# A minibinder against a putative Pseudonocardia pterin-4-alpha-carbinolamine dehydratase

The starting design is a 66-residue minibinder that lays a strand and a helix against its target, a putative pterin-4-alpha-carbinolamine dehydratase from Pseudonocardia, or possibly one domain of it. Every structure and every effect on binding described here comes from computation, not experiment.

Target sequence: MSAPGRSPLHRSGLLHREDSDTLHRDGVRRLRHDGAMPTPTLTDAEIADALQKLPGWDRDGDSIVRTATLPDFEAAIAVVDRVAEDAEAADHHPDIDIRYATLTFRLSTHSEGGLTAKDVDLAAQISDRLSTAGG

Starting binder: MPEIDIRIRIRSDGTVEVVIYSDDNEILDVVEIIPARDGDGSWLKNTRRALRWARRMWRRYRKRRR

The binder's first strand pairs with a target strand, with Ile6, Ile8 and Ile10 making backbone hydrogen bonds to the target's Tyr100, Ile98 and Ile96. Alongside, the binder's helix runs from Trp43, near the target's His93 and Pro94, to Trp58, against the target's Phe73 and Tyr100. In between, its Leu51 covers the target's Ile77 and Val80, while its Arg48 and Arg55 meet acidic side chains on a target helix.

Each step mutates the best binder so far, called the parent sequence. Below, residues numbered up to 66 are the binder's and higher numbers are the target's.

## Step 1: R7D/S12W/W43T

Arg7 lies against the target's like-charged Arg99, and Ser12 touches His93 and hydrogen-bonds through its backbone to Asp95. Trp43 spreads over Ala84, Ala87, His93, Pro94 and Ile96. R7D/S12W/W43T is predicted to disfavor binding, and the parent stays.

Asp7 still rests on Arg99 and Trp12 reaches His110, but Thr43 keeps only His93. Uncovering that largely nonpolar patch probably costs more than the other mutations return, though their effects cannot be separated.

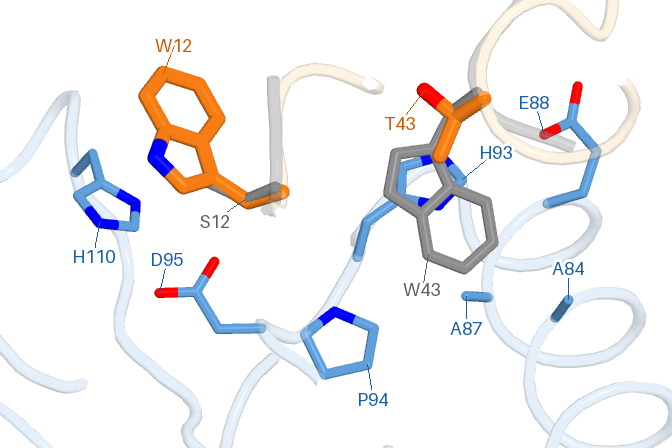
S12W and W43T near the target's Ala84, His93, Pro94 and His110, with old side chains gray, new ones orange and target residues blue. In every panel, a dashed line is a polar contact in that particular model; the text counts only contacts that most of the models share.

## Step 2: D40W

Asp40 sits in a binder loop with no lasting target contact. With D40W, predicted binding is essentially unaffected, so the parent is kept.

The tryptophan finds no steady partner either, and a nonpolar ring presumably offers little without a surface to cover.

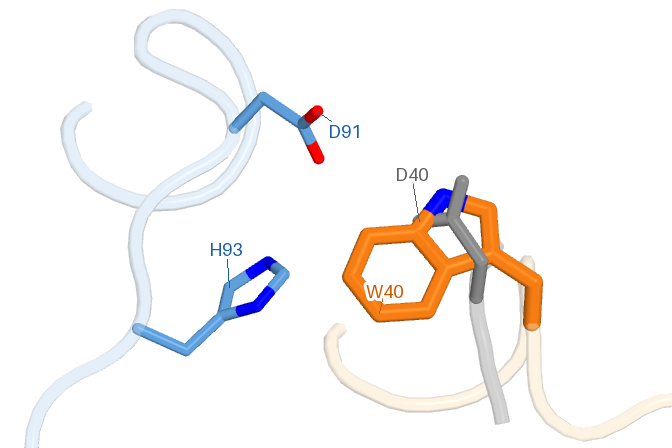
D40W with the target's Asp91 and His93.

## Step 3: I6V/I10N/S12E

Ile6 contacts the target's Phe73 and pairs with Tyr100, Ile10 both pairs with and leans on Ile96, and Ser12 meets His93 and Asp95. The I6V/I10N/S12E variant is expected to bind far less strongly than the parent and is dropped.

The strand slips. Val6 now pairs with Ile98, displacing Ile8, while Asn10 bonds to Pro94 and Asp95 and Glu12 loses touch. The isoleucines may hold the register by fitting against nonpolar target side chains.

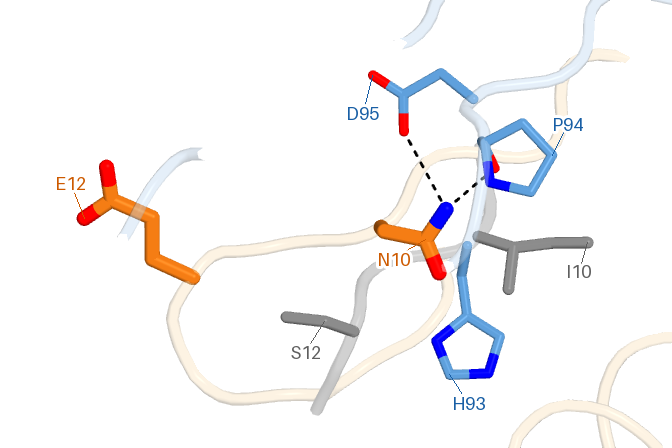
I10N and S12E by the target's His93, Pro94 and Asp95, with the old binder laid onto the new pose.

## Step 4: I8R/R11T/A54E

Ile8 pairs with the target's Ile98 and rests on it. Arg11 only grazes Pro94 and Asp95, as Ala54 does Phe73. If the binder takes on I8R/R11T/A54E, its modelled engagement is impaired, so the parent stands.

Arg8 keeps the backbone bond but loses the packing, Thr11 stays marginal, and Glu54 moves against Phe73. Ile6 lets go of both Phe73 and Tyr100. Placing charges in this nonpolar seam is the likely problem.

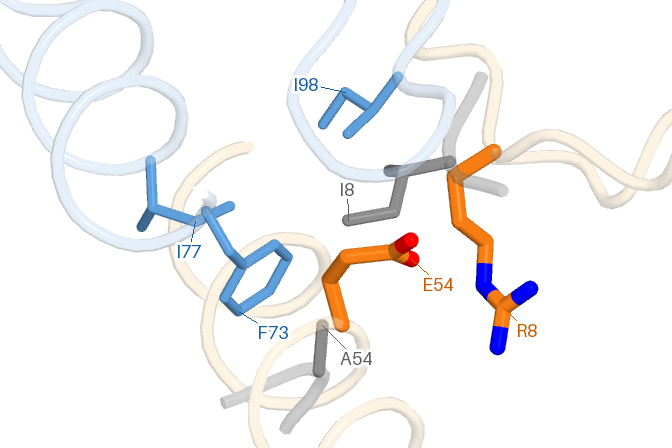
I8R and A54E among the target's Phe73, Ile77 and Ile98.

## Step 5: W58E

Trp58 lies against the target's Phe73 and Tyr100. Set against the parent, W58E is judged better in predicted binding and becomes the new parent sequence.

Glu58 still contacts both rings and adds a hydrogen bond to Tyr100. Its methylenes apparently supply enough packing while its carboxylate gives the tyrosine a polar partner.

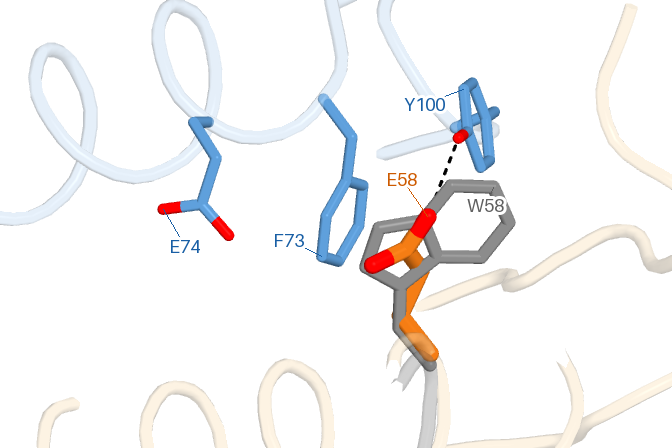
W58E beside the target's Phe73, Glu74 and Tyr100.

## Step 6: S12Q/W43S/L51K

Ser12 meets the target's His93 and Asp95, Trp43 covers the patch around Ala84 and Pro94, and Leu51 sits on Ile77, Val80 and Asp81. For S12Q/W43S/L51K, the model gives greatly impaired binding, and the W58E parent remains.

Polar contacts multiply: Gln12 bonds to the backbone of His93 and Ser108, Ser43 bonds to Glu88 and His93, and Lys51 forms a salt bridge with Asp81. But position 43 loses its packing, position 51 leaves Val80, and Ile6 leaves Phe73 and Tyr100. The new bonds seem a poor exchange for buried nonpolar surface.

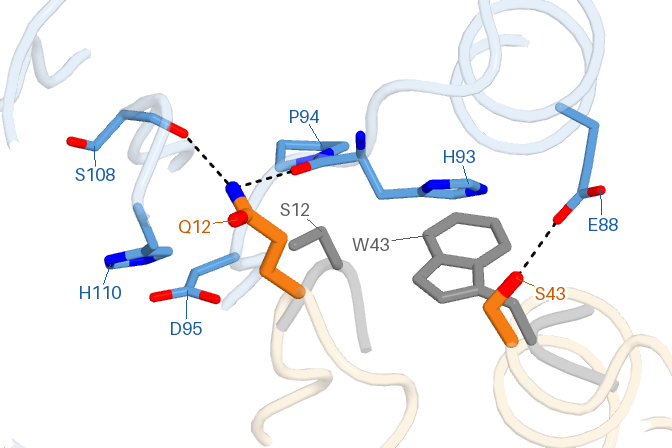
S12Q and W43S near the target's Glu88, His93, Ser108 and His110, with the old binder laid onto the new pose.

## Step 7: E26R/W43Y/N46S

Glu26 and Asn46 make no steady contact with the target, whereas Trp43 lies across Ala84, Ala87, His93, Pro94 and Ile96. E26R/W43Y/N46S is predicted to favor binding and joins W58E in the parent sequence.

Tyr43 retains Ala84, His93 and Pro94 and hydrogen-bonds to the Pro94 backbone. Nearby, Leu44 gains contact with Glu85 and a backbone bond to Glu88, and Thr47 settles on Ala84. A smaller ring may let the helix seat better, but Arg26 and Ser46, though still out of contact, could contribute indirectly.

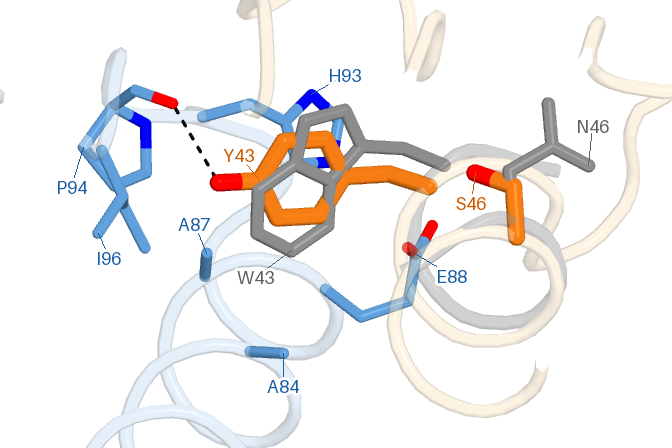
W43Y and N46S with the target's Ala84, Glu88, His93 and Pro94.

## Step 8: I6P

Ile6 touches the target's Phe73 and pairs with the Tyr100 backbone. With I6P, computed binding suffers badly, and the mutation is discarded.

Pro6 merely brushes Ile98 and Arg99. Pro2 leaves Tyr100, and even the distant Tyr43 loses Ala84 and His93. Proline has no amide hydrogen and fits poorly in a strand, so it probably undoes an anchor that positions the whole binder.

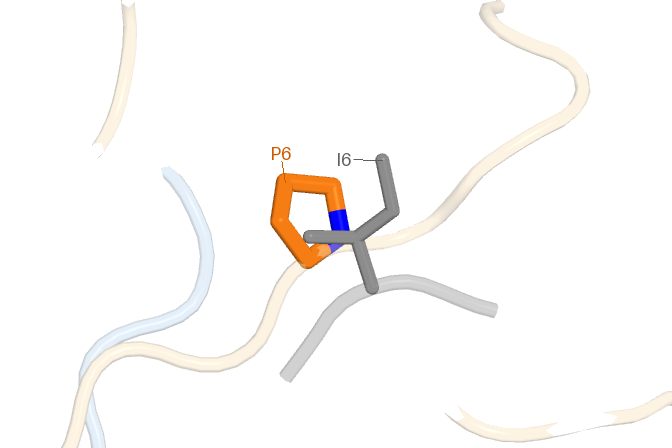
I6P, with the old binder laid onto the new pose and no target residue close enough to draw.

## Step 9: S12D/S42V/Y43F

Ser12 contacts the target's His93 and Asp95, Ser42 skims Glu88, and Tyr43 rests on Ala84, His93 and Pro94, bonding to the last. The S12D/S42V/Y43F variant is expected to bind about as strongly as the parent, which is retained.

Asp12 gains a hydrogen bond to His110 but sits near the like-charged Asp95, and Val42 stays peripheral. Phe43 loses the bond to Pro94, keeps the packing and adds Ala87. These changes may each be small, or they may cancel.

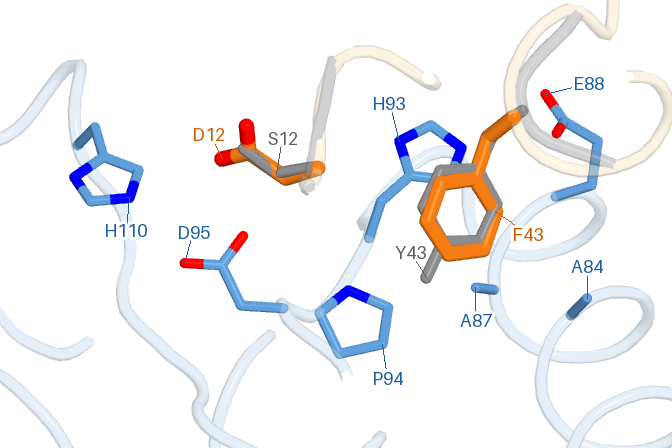
Y43F and S12D around the target's Ala87, His93, Pro94, Asp95 and His110.

## Step 10: S12D

Ser12 leans on the target's His93 and bonds through its backbone to Asp95. If the binder takes on S12D alone, its modelled engagement is preserved, and the parent is unchanged.

Asp12 keeps both contacts and again bonds to His110. Repulsion from Asp95 may offset that gain, or such an exposed bond may simply be worth little.

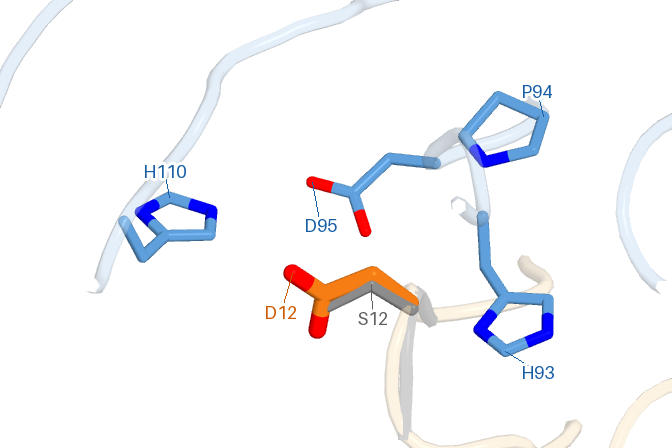
S12D beside the target's His93, Asp95 and His110.

## Step 11: I6T/R11N/A54N

Ile6 holds the target's Phe73 and Tyr100, while Arg11 lies at the fringe of Pro94 and Asp95 and Ala54 at the fringe of Phe73. Compared with the parent, I6T/R11N/A54N is judged far worse in predicted binding and is set aside.

Thr6 loses both partners, Asn11 remains marginal, and Asn54 presses on Phe73. Ile10 also loses its packing on Ile96. Threonine suits strands well, so the nonpolar bulk of Ile6 may matter too, although Asn54 could be competing for Phe73.

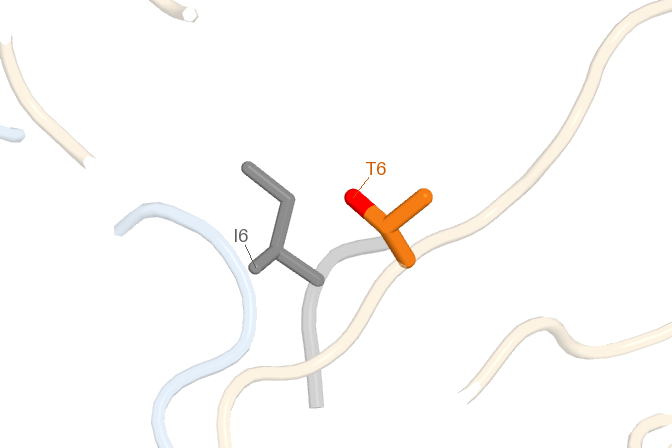
I6T, with the old binder laid onto the new pose and no target residue near enough to show.

## Step 12: Y43F

Tyr43 covers the target's Ala84, His93 and Pro94, and hydrogen-bonds to the Pro94 backbone. For Y43F alone, the model gives essentially unaltered binding, and tyrosine stays.

Phe43 covers the same residues without the bond. The ring, rather than the hydroxyl, appears to do the work.

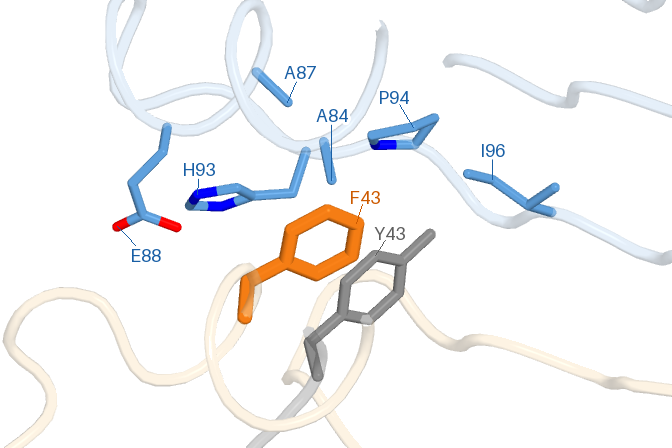
Y43F against the target's Ala84, His93 and Pro94.

## Step 13: I6L/I10H/R48Y

Ile6 meets the target's Phe73 and Tyr100, Ile10 pairs with Ile96, and Arg48 forms salt bridges with Asp81 and Glu85. I6L/I10H/R48Y is predicted to disfavor binding strongly and is not kept.

The variant cannot be placed reliably on the target, so there are no contacts to explain the result. Disturbing both ends of the paired strand is a plausible cause, but Tyr48 cannot be excluded.

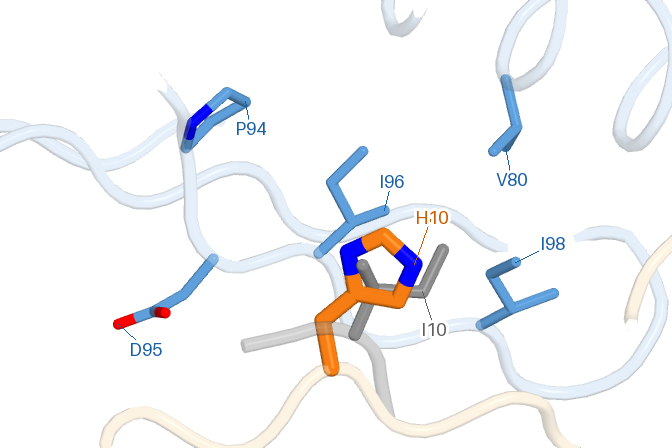
I10H near the target's Val80, Ile96 and Ile98, with the variant laid onto the earlier design's pose.

## Step 14: R9S/S12D/V16A

Arg9 hardly reaches the target's Ile96 and Asp97, Ser12 meets His93 and Asp95, and Val16, on the second strand, has no steady contact. With R9S/S12D/V16A, computed binding is about the same, and the parent continues.

Ser9 and Ala16 contribute no firm contacts. Asp12 bonds to His93 and His110, and Arg11 picks up a salt bridge with Asp95. The polar contacts here seem able to rearrange with little consequence.

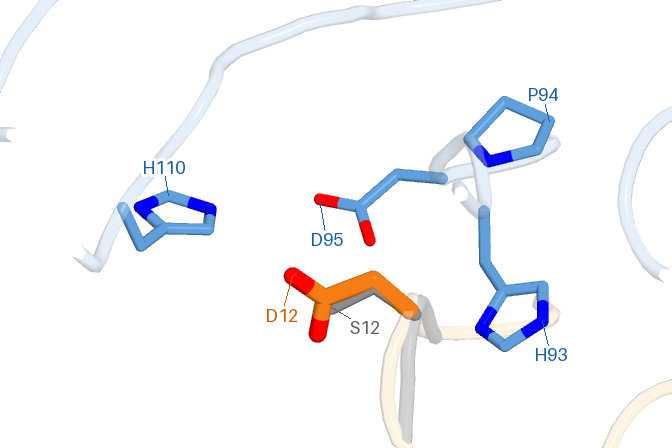
S12D with the target's His93, Pro94, Asp95 and His110.

## Step 15: R7A/Y43D/T47D

Arg7 rests on the target's Arg99, Tyr43 on Ala84, His93 and Pro94, and Thr47 on Ala84. The R7A/Y43D/T47D variant is expected to bind much less strongly than the parent and is dropped.

Ala7 still touches Arg99, but Asp43 only skims Glu88, Asp47 loses contact, and Ile6 releases Phe73 and Tyr100. The aspartates probably fail to cover the nonpolar patch and are also repelled by the target's acidic helix.

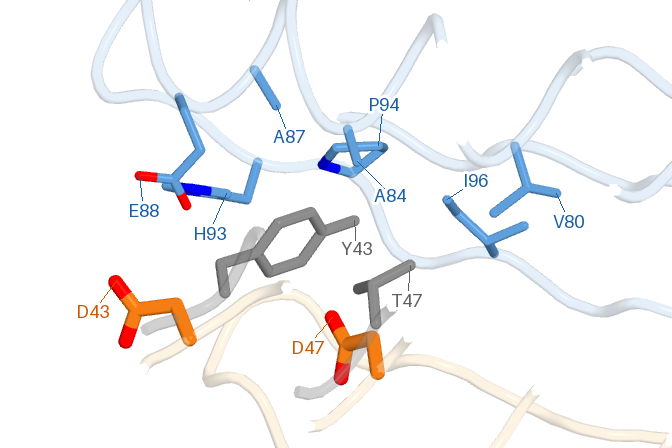
Y43D and T47D near the target's Ala84, Glu88, His93 and Pro94.

## Step 16: R7D/R9Y/S12T

Arg7 lies against the target's Arg99, Arg9 grazes Ile96 and Asp97, and Ser12 contacts His93 and Asp95. If the binder takes on R7D/R9Y/S12T, its modelled engagement is maintained, and the parent stays.

Asp7 removes the like-charge pairing but scarcely reaches Arg99. Tyr9 leans on Asp97, Thr12 adds Pro94, and Arg11 bridges to Asp97. Positions 7 and 9 alternate with the packed isoleucines and should face the other side of the sheet, which may explain their tolerance.

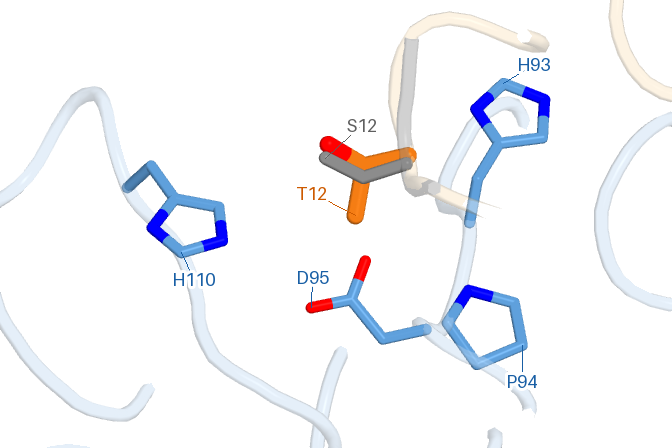
S12T by the target's His93, Pro94 and Asp95, with the old binder laid onto the new pose.

## Step 17: R9K

Arg9 makes only glancing contact with the target's Ile96 and Asp97. Against the parent, R9K is judged equivalent in predicted binding and is not adopted.

Lys9 is just as peripheral, as one might expect from a conservative swap at a lightly engaged position. A new salt bridge from Arg11 to Asp97 brings no evident benefit.

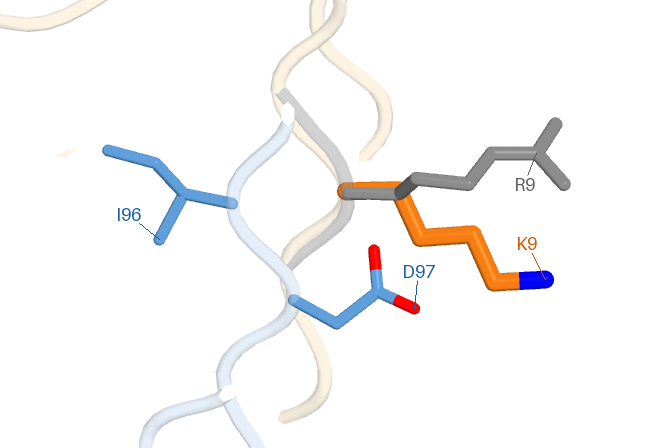
R9K beside the target's Ile96 and Asp97.

## Step 18: R48S

Arg48 forms salt bridges with the target's Asp81 and Glu85 and lies along Glu85. For R48S, the model gives roughly unaltered binding, so arginine stays.

Ser48 gives up both bridges, while Arg55 gains one to Asp81. That may compensate, or the original bridges may add little once the cost of shedding water is paid.

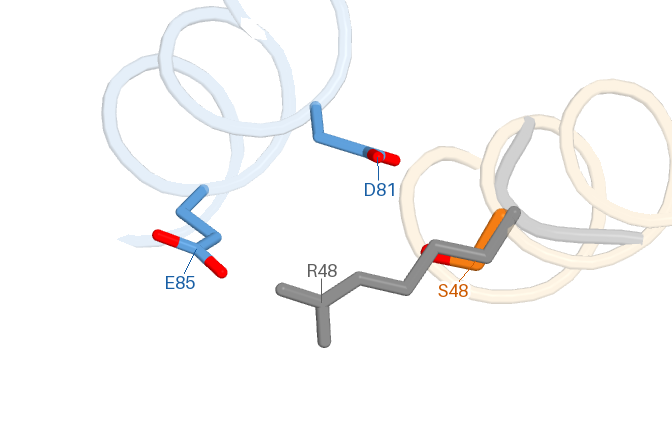
R48S facing the target's Asp81 and Glu85.

## The final design

The best design is the parent from step 7, carrying E26R/W43Y/N46S/W58E. Its interface is modelled with confidence, and it is predicted to bind better than the start.

Final binder: MPEIDIRIRIRSDGTVEVVIYSDDNRILDVVEIIPARDGDGSYLKSTRRALRWARRMERRYRKRRR

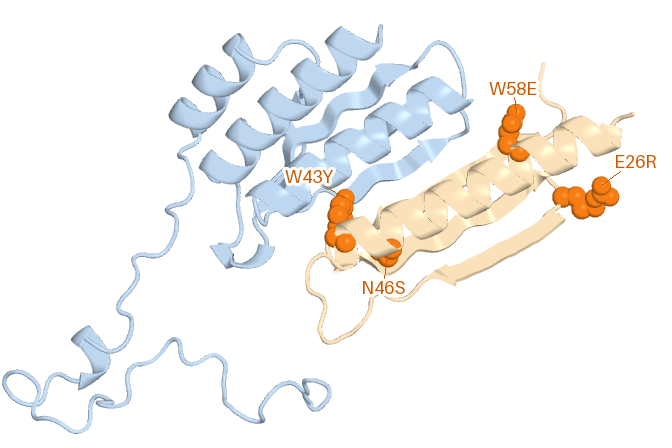
The whole final complex, with the target pale blue, the binder pale orange and side chains that differ from the start as orange spheres.

## What this target wants from a binder

The predictions favor a strand held in register against the target's Ile96, Ile98 and Tyr100, with isoleucine at binder positions 6, 8 and 10. Every variant that changes one of these loses predicted binding, although only I6P is tested alone.

On the binder's helix, they favor an aromatic ring at position 43 over the target's Ala84, His93 and Pro94, with tyrosine and phenylalanine about equal. At position 58, glutamate is preferred to tryptophan, probably because it both touches Phe73 and hydrogen-bonds to Tyr100. Leucine at 51 appears to suit Ile77 and Val80, though it is changed only in combination.

Binder positions 7, 9 and 12 accept several side chains, and 48 tolerates serine, so extra polar contacts there promise little. The predictions argue against proline at 6, polar or charged replacements for the strand's isoleucines, and small polar or acidic residues at 43. Above all, they disfavor trading nonpolar packing for hydrogen bonds and salt bridges.